Mutating an antibody Fv against a BolA-like protein

Target, a BolA-like protein: MPMEAHVIEAMIKEAYPDARVVIEDLRGDGDHYSALVVSEAFRGKTRVQQHQMVYGALQGRMGGELHALALQTATPDAAPDWAKA

Starting antibody Fv: VH: EVQLQESGPSLVKPSQTLSLTCSVTGDPLFFFIWSWIRKFPGNKLEYMGYIEDEGETDYHPSLKSRISITRDTSKNQHYLQLSSVTTEDTATYYCANFLDDYWGEGTLVTVSA VL: DIVLTQSPATLSVTPGDSVSLSCRASQSINNFLHWYQQKSHESPRLLIKYASYKASGIPSRFSGSGSGTDFTLSINSVETEDFGMYFCQQNESDPTTFGGGTKLEIK

A model of the two together, with the target as the first chain:
Amino acid sequence: MPMEAHVIEAMIKEAYPDARVVIEDLRGDGDHYSALVVSEAFRGKTRVQQHQMVYGALQGRMGGELHALALQTATPDAAPDWAKA
Amino acid sequence: EVQLQESGPSLVKPSQTLSLTCSVTGDPLFFFIWSWIRKFPGNKLEYMGYIEDEGETDYHPSLKSRISITRDTSKNQHYLQLSSVTTEDTATYYCANFLDDYWGEGTLVTVSA
Amino acid sequence: DIVLTQSPATLSVTPGDSVSLSCRASQSINNFLHWYQQKSHESPRLLIKYASYKASGIPSRFSGSGSGTDFTLSINSVETEDFGMYFCQQNESDPTTFGGGTKLEIK
């Protein structure tokens, strides 16, 4: 376990305080995650830029401590219904 | 481990279309984007554009009228086409997932009459 | 486009020297600045991502610093294998751009 889900969420929220993070450990191994990150900061950004913003919030740990992250990003108004509060 | 390799002609005539293939082997399960970068004589690098895992592309504005990046996921291949080339397109071309530090070996393409 | 200006263009040093390479952005790119090394006849190799985080397998003598517009790659005690080209690259704004490079060569 180099990274737990709550650590991933905390790092993202540190960079983007409005972010809502929905995260699932895909294999139960603490190394393969699926995440949806919802933030107004993504407005006007391409999907690739949004992903780079999340990777930057993880401070370069992708490929090292966090082996795999299946990532979706959205602005609050575009978030899928299952992810809305 | 993931390996990338460029292939295609090394010599192209002006006004023709440059076509290159990037072949990927290994386990690419979590690769999000696939990029093409070129290095000109004189060591200048240019990011040409990318295709992402849902098939959307984005291209450098100076190239967007003549560039196309496509993919065939069943073959783990990505393709670059650059139309209407001139001698100024002479460069070493790389395919990459560069922030994950996976780069092809590069292939030199010379545009000459 | 965001212009990245690297200086110096060429840096001639003796192995064992410590050096700093500069990259300046034409507007703020926060920490979305990455450093690459390219030796003769090789593909580029990622050294530093997000201004200061070493990529996997990169020796401890490499470090990065800076944010906003001014960034530095430092090499403490240059080794003979370090000679080659160094490029900075930003991906904060499209299009992604590279700096013009710094050549590190043996004196």

The site centres on a target helix that includes R47, V48, H51, Q52 and Y55, with a strand around A68 nearby. At the start, heavy-chain residues cover R47, V48, H51 and A68, while light-chain residues lie along the stretch from Q52 to M62. Numbering is sequential along each chain, with no antibody scheme applied. All structures and effects here come from a prediction model, and real binding may differ.

1. How does light-chain E to Y at position 92, in CDR-L3, affect the predicted favourability of binding? It is essentially unaffected. Both the glutamate and the tyrosine only graze the target's Q49, so the aromatic ring seems to find little to use. The starting design remains the running best.

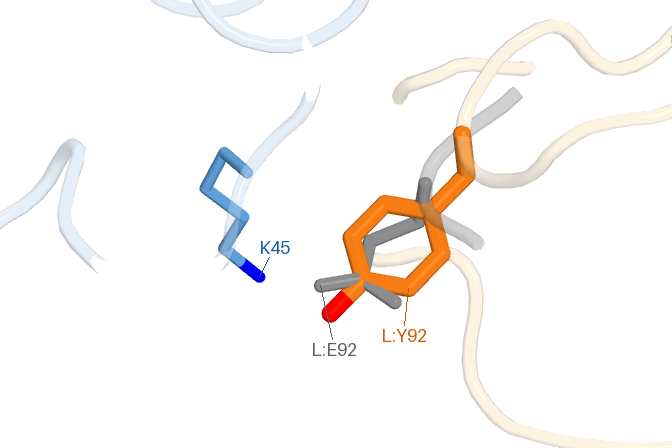
Light-chain E to Y at position 92 with target K45, showing the old side chain in gray, the new one in orange and the target in blue. Each close-up shows one of several predicted models, with close polar atoms joined by dashes; only those that persist from model to model count as bonds in the text.

2. Does light-chain Y to L at position 50, in CDR-L2, raise predicted binding? It doesn't; binding is about flat. The tyrosine hydrogen-bonds to the target's Q52 and lies against Y55, G56 and G60, whereas leucine, with no hydroxyl, meets M53 in a shifted pose. Light-chain K49 loses its bond to the G60 backbone, but light-chain F32 reaches the target's K45 and Q49. The gains may offset the losses, and the mutation is not kept.

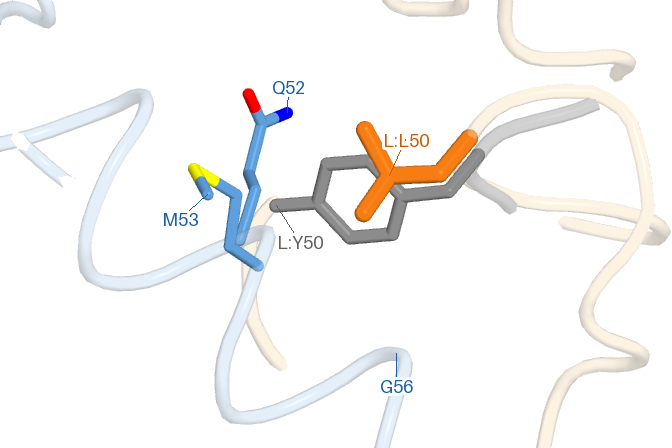
Light-chain Y to L at position 50 with target Q52, M53 and G56, the old binder overlaid on the new pose.

3. Does predicted affinity improve with heavy-chain L to V at position 99 (CDR-H3), light-chain F to L at position 32 (CDR-L1) and light-chain Y to D at position 50? No, it drops. Beforehand, heavy-chain L99 brushes the target's Q52, light-chain F32 rests against Q52 and M53, and light-chain Y50 bonds to Q52. The variant cannot be placed reliably on the target. Removing two rings from the helix face may be too much, but no single mutation can be blamed.

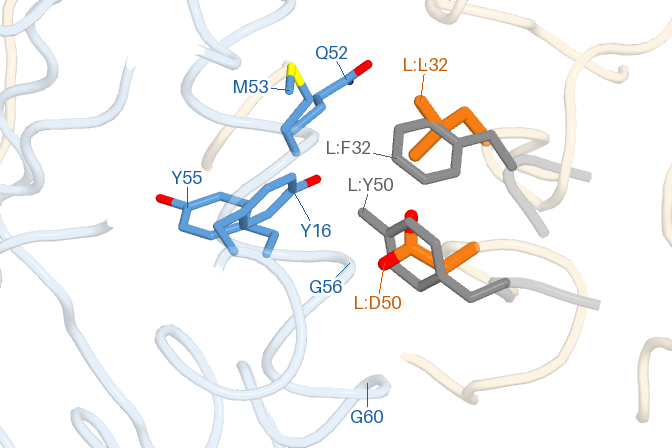
Light-chain Y to D at position 50 and F to L at position 32, with target residues including Q52, M53 and Y55.

4. Is there a predicted penalty or bonus from heavy-chain E to F at position 54, in CDR-H2? There is a penalty. The glutamate lies against the target's R47 and forms a salt bridge with it, as do heavy-chain E52 and D53. Phenylalanine cannot pair with that positive charge, a plausible cause, though the model offers no dependable pose to inspect.

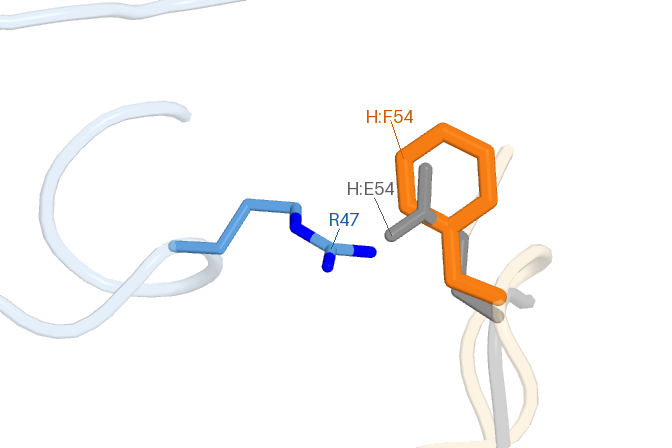
Heavy-chain E to F at position 54 with target R47.

5. What does heavy-chain F to N at position 32, in CDR-H1, do to the modelled bound state? Its stability is about the same. The ring sits against the target's R47, V48 and H51, while the small, polar asparagine makes no lasting contact, and heavy-chain D53 loses its salt bridge. However, neighbouring heavy-chain F31 takes over those same three target residues, which probably covers the loss. The starting design stays.

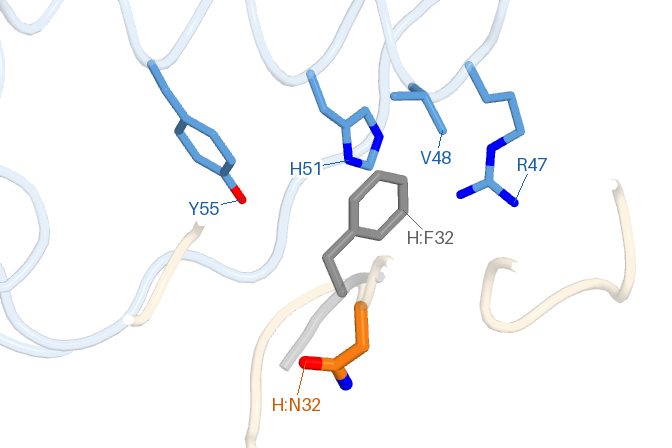
Heavy-chain F to N at position 32 with target R47, V48, H51 and Y55.

6. How does light-chain D to L at position 94, in CDR-L3, look for predicted binding? Unremarkable, with little change. The aspartate only skims the target's T46 and Q49, and leucine finds no stable partner, suggesting that this rim position offers little to a hydrophobic side chain. Heavy-chain L29 and F30 reach the target's H67 and A70 without evident benefit, and the mutation is dropped.

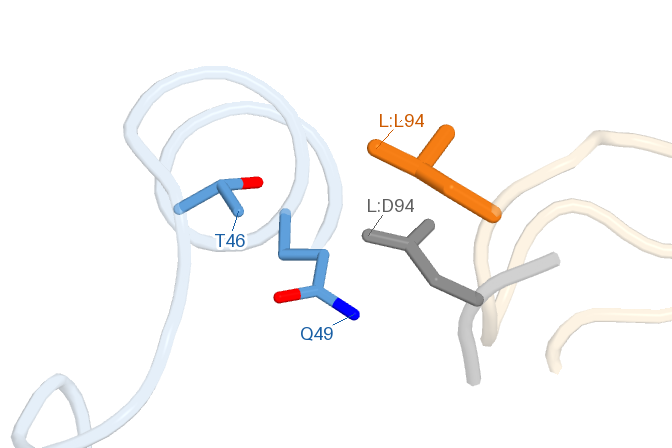
Light-chain D to L at position 94 with target T46 and Q49.

7. How is the predicted favourability of binding affected by heavy-chain F to Q at position 31 (CDR-H1), light-chain N to D at position 30 (CDR-L1) and light-chain E to Y at position 92? It goes up, and this variant becomes the running best. Neither of the first two positions holds a target contact before or after. Light-chain Y92 now hydrogen-bonds to the target's Q49 through backbone. Heavy-chain F30 extends onto L69 and A70, and heavy-chain L99 meets Y55, although light-chain Y53 loses its bond to Q59. Broader hydrophobic contact may explain the gain. The tyrosine did little alone in variant 1, and credit cannot be assigned among the three.

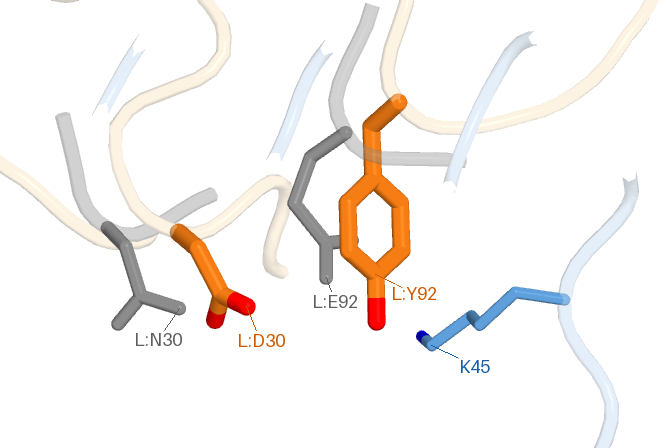
Light-chain E to Y at position 92 and N to D at position 30, with target K45.

8. Does light-chain N to S at position 91, in CDR-L3, raise predicted binding? It doesn't; it lowers it. Asparagine both hydrogen-bonds to the target's Q52 and fits against it, while the shorter serine keeps only the bond. Heavy-chain F98 gains contact with Q52, but heavy-chain F32 leaves R47 and V48, and heavy-chain L29 leaves A68. The bulk of the amide may help seat the helix between the two chains.

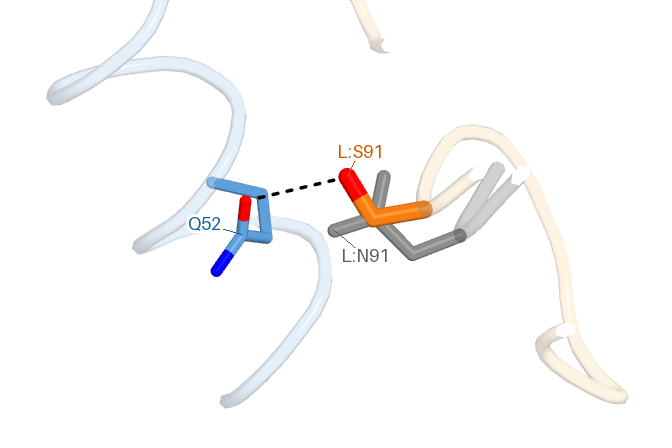
Light-chain N to S at position 91 with target Q52.

9. Does predicted affinity improve with heavy-chain E to D at position 52 (CDR-H2), plus light-chain N to K at position 31 and F to Y at position 32 (both CDR-L1)? No, it drops. The shortened acid keeps its salt bridge to the target's R47, and light-chain position 31 has no lasting contact either way. The tyrosine retains Q52 but gives up M53, whose nonpolar side chain may prefer phenylalanine. Heavy-chain F30 gains the target's H32 as heavy-chain L29 loses A68. This variant alone cannot separate the three effects.

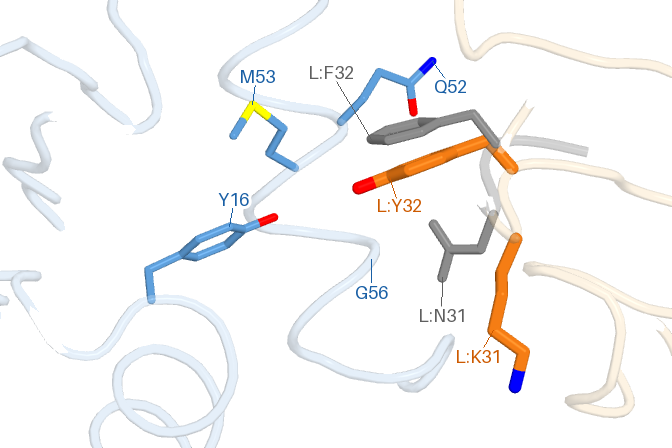
Light-chain F to Y at position 32 and N to K at position 31, with target Y16, Q52, M53 and G56.

10. Any predicted penalty or bonus from heavy-chain F to S at position 32 and I to W at position 33 (both CDR-H1), with light-chain N to S at position 91? A penalty. Heavy-chain S32 abandons the target's R47, V48 and H51. Tryptophan spreads over V48, H51, Q52 and Y55, where isoleucine met only V48. Yet the pose moves, heavy-chain F30 comes off A68 and L69, and light-chain S91 scarcely reaches Q52. That serine is already unfavourable alone, so the tryptophan's own worth is unknown.

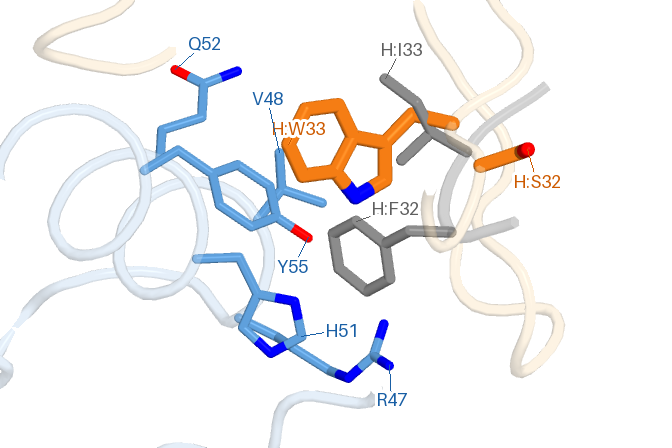
Heavy-chain I to W at position 33 and F to S at position 32, with target R47, V48, H51, Q52 and Y55.

11. What does heavy-chain E to D at position 52, alone, do to the modelled bound state? It destabilises it, so this mutation could account for the drop in variant 9. Both acids form a salt bridge with the target's R47, and the contacts do not explain the difference. Aspartate is one methylene shorter and may reach the arginine with poorer geometry.

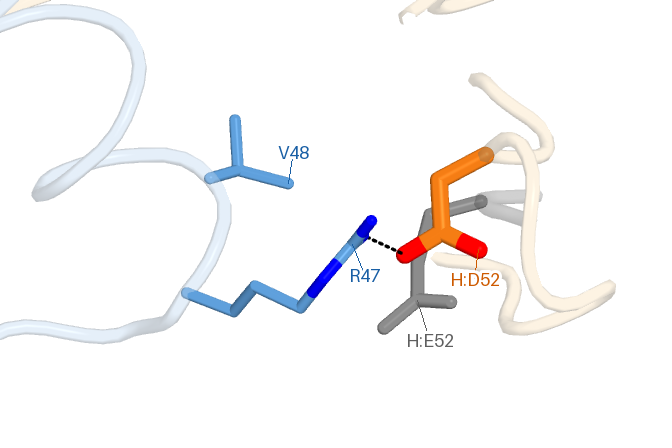
Heavy-chain E to D at position 52 with target R47 and V48.

12. How does heavy-chain F to L at position 98, in CDR-H3, look for predicted binding? Very promising: binding improves greatly, and the mutation joins the running best. Phenylalanine leans on the target's Y55, whereas leucine has no lasting target contact. The gains appear beside it: heavy-chain L99 reaches H51, and heavy-chain D100 both hydrogen-bonds to Y55 and settles against it. The ring may have been keeping its neighbours from a better fit to the helix.

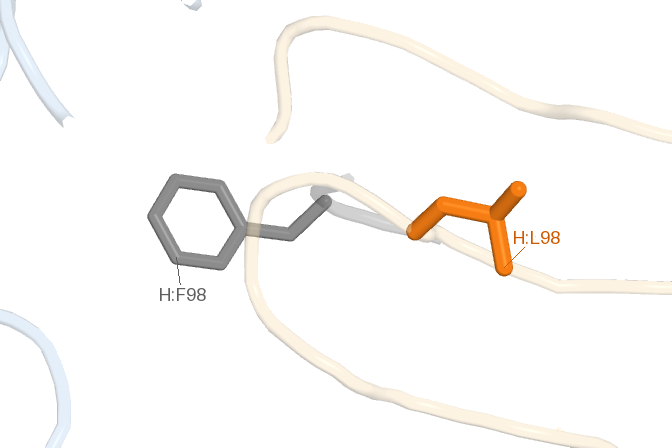
Heavy-chain F to L at position 98, the old binder overlaid on the new pose, with no target residue near enough to draw.

13. With heavy-chain L98 in place, how does heavy-chain E to D at position 52 affect the predicted favourability of binding? It goes down. The salt bridge to the target's R47 survives, but here the glutamate also touches V48 and aspartate does not. Together with variant 11, this suggests that the position needs reach as well as charge.

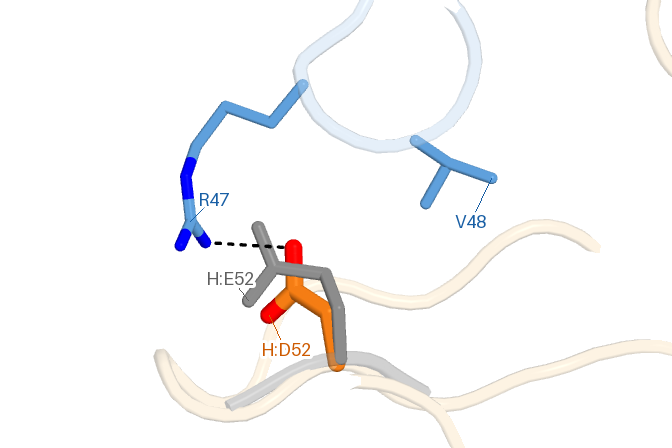
Heavy-chain E to D at position 52, shown beside target R47 and V48.

14. Is predicted binding raised by heavy-chain D to N at position 53 (CDR-H2), with light-chain F to Y at position 32 and S to K at position 52 (CDR-L2)? It isn't; binding is roughly flat, and the running best stands. Asparagine trades a salt bridge with the target's R47 for a hydrogen bond. The tyrosine only brushes Y16, Q52 and M53, where phenylalanine sat against M53, and light-chain position 52 stays clear of the target. A new salt bridge from heavy-chain D27 to the target's R27, plus heavy-chain L29 and F30 contacts with A70 and H32, may compensate.

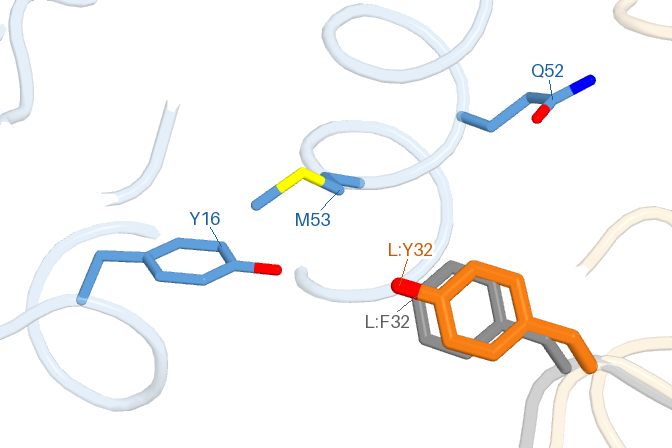
Light-chain F to Y at position 32 with target Y16, Q52 and M53.

15. Does heavy-chain F to K at position 32 improve predicted affinity? No, it falls sharply. Lysine keeps none of the ring's contacts with the target's R47, V48 and H51. The pose changes: heavy-chain F30 slides from L26 and A70 to M62, G63 and H67, and heavy-chain L99 loses H51. A positive charge near R47 is probably unwelcome. Also, unlike in variant 5, heavy-chain position 31 is now glutamine, so that spare ring is no longer available to step in.

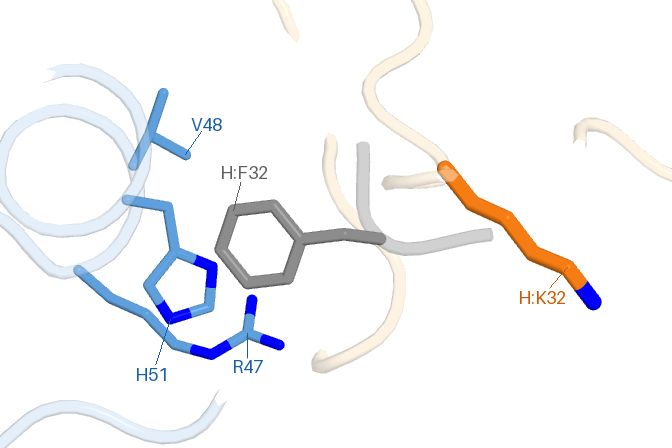
Heavy-chain F to K at position 32 with target R47, V48 and H51.

16. Any predicted penalty or bonus from heavy-chain L to P at position 99? A large penalty. Leucine spans the target's H51, Q52 and Y55, while proline reaches only Y55, and heavy-chain D100 loses both its bond and its close fit to that tyrosine. Proline's short reach and constrained backbone probably undo the CDR-H3 arrangement gained in variant 12.

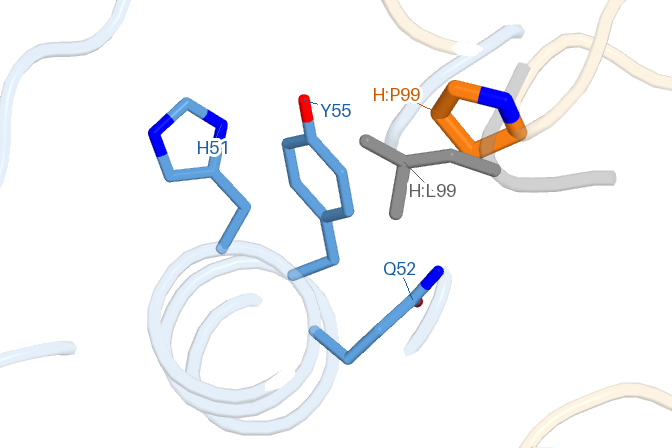
Heavy-chain L to P at position 99 with target H51, Q52 and Y55.

17. On the present running best, what does heavy-chain E to F at position 54 do to the modelled bound state? It destabilises it. This time a pose is available, and the ring lies against the target's R47 as the glutamate did, but without the salt bridge. In line with variant 4, the charge seems to be what counts here.

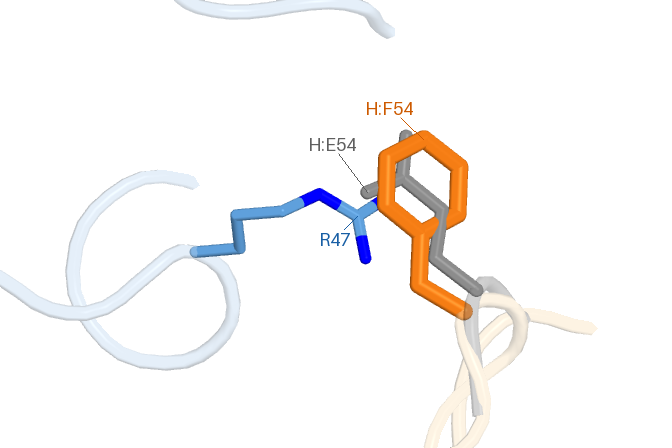
Heavy-chain E to F at position 54, shown beside target R47.

The best design overall is variant 12, predicted to bind far better than the start, with moderate confidence in its modelled interface. It carries heavy-chain F to Q at position 31 and F to L at position 98, and light-chain N to D at position 30 and E to Y at position 92.

Final antibody Fv: VH: EVQLQESGPSLVKPSQTLSLTCSVTGDPLFQFIWSWIRKFPGNKLEYMGYIEDEGETDYHPSLKSRISITRDTSKNQHYLQLSSVTTEDTATYYCANLLDDYWGEGTLVTVSA VL: DIVLTQSPATLSVTPGDSVSLSCRASQSIDNFLHWYQQKSHESPRLLIKYASYKASGIPSRFSGSGSGTDFTLSINSVETEDFGMYFCQQNYSDPTTFGGGTKLEIK

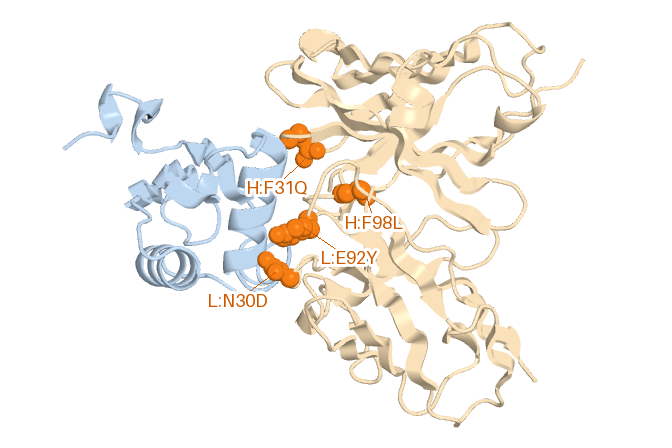
The final complex, with the target in pale blue, the binder in pale orange and side chains that differ from the start as orange spheres.

The predictions favour an acidic cluster around the target's R47, with glutamate at heavy-chain positions 52 and 54. Heavy-chain D53 adds a salt bridge, though asparagine is tolerated there alongside other mutations. They also favour hydrophobic cover nearby: a ring over R47, V48 and H51, supplied by heavy-chain F32, with heavy-chain I33 and Y50 against V48. Heavy-chain F30 covers L26 and A68 to A70 in the best model, although it is never mutated.

Around the target's H51, Q52 and Y55, the predictions favour leucine at heavy-chain positions 98 and 99, an arrangement in which heavy-chain D100 bonds to Y55. Light-chain N91 suits Q52 better than serine does. Light-chain F32, K49, Y50 and Y53 cover the rest of the stretch from Q52 to M62, with leucine tolerated at position 50 in the starting design.

The changes to avoid, by these predictions, are shortening heavy-chain E52, swapping heavy-chain E54 for phenylalanine, shrinking light-chain N91, and placing lysine at heavy-chain position 32 or proline at heavy-chain position 99.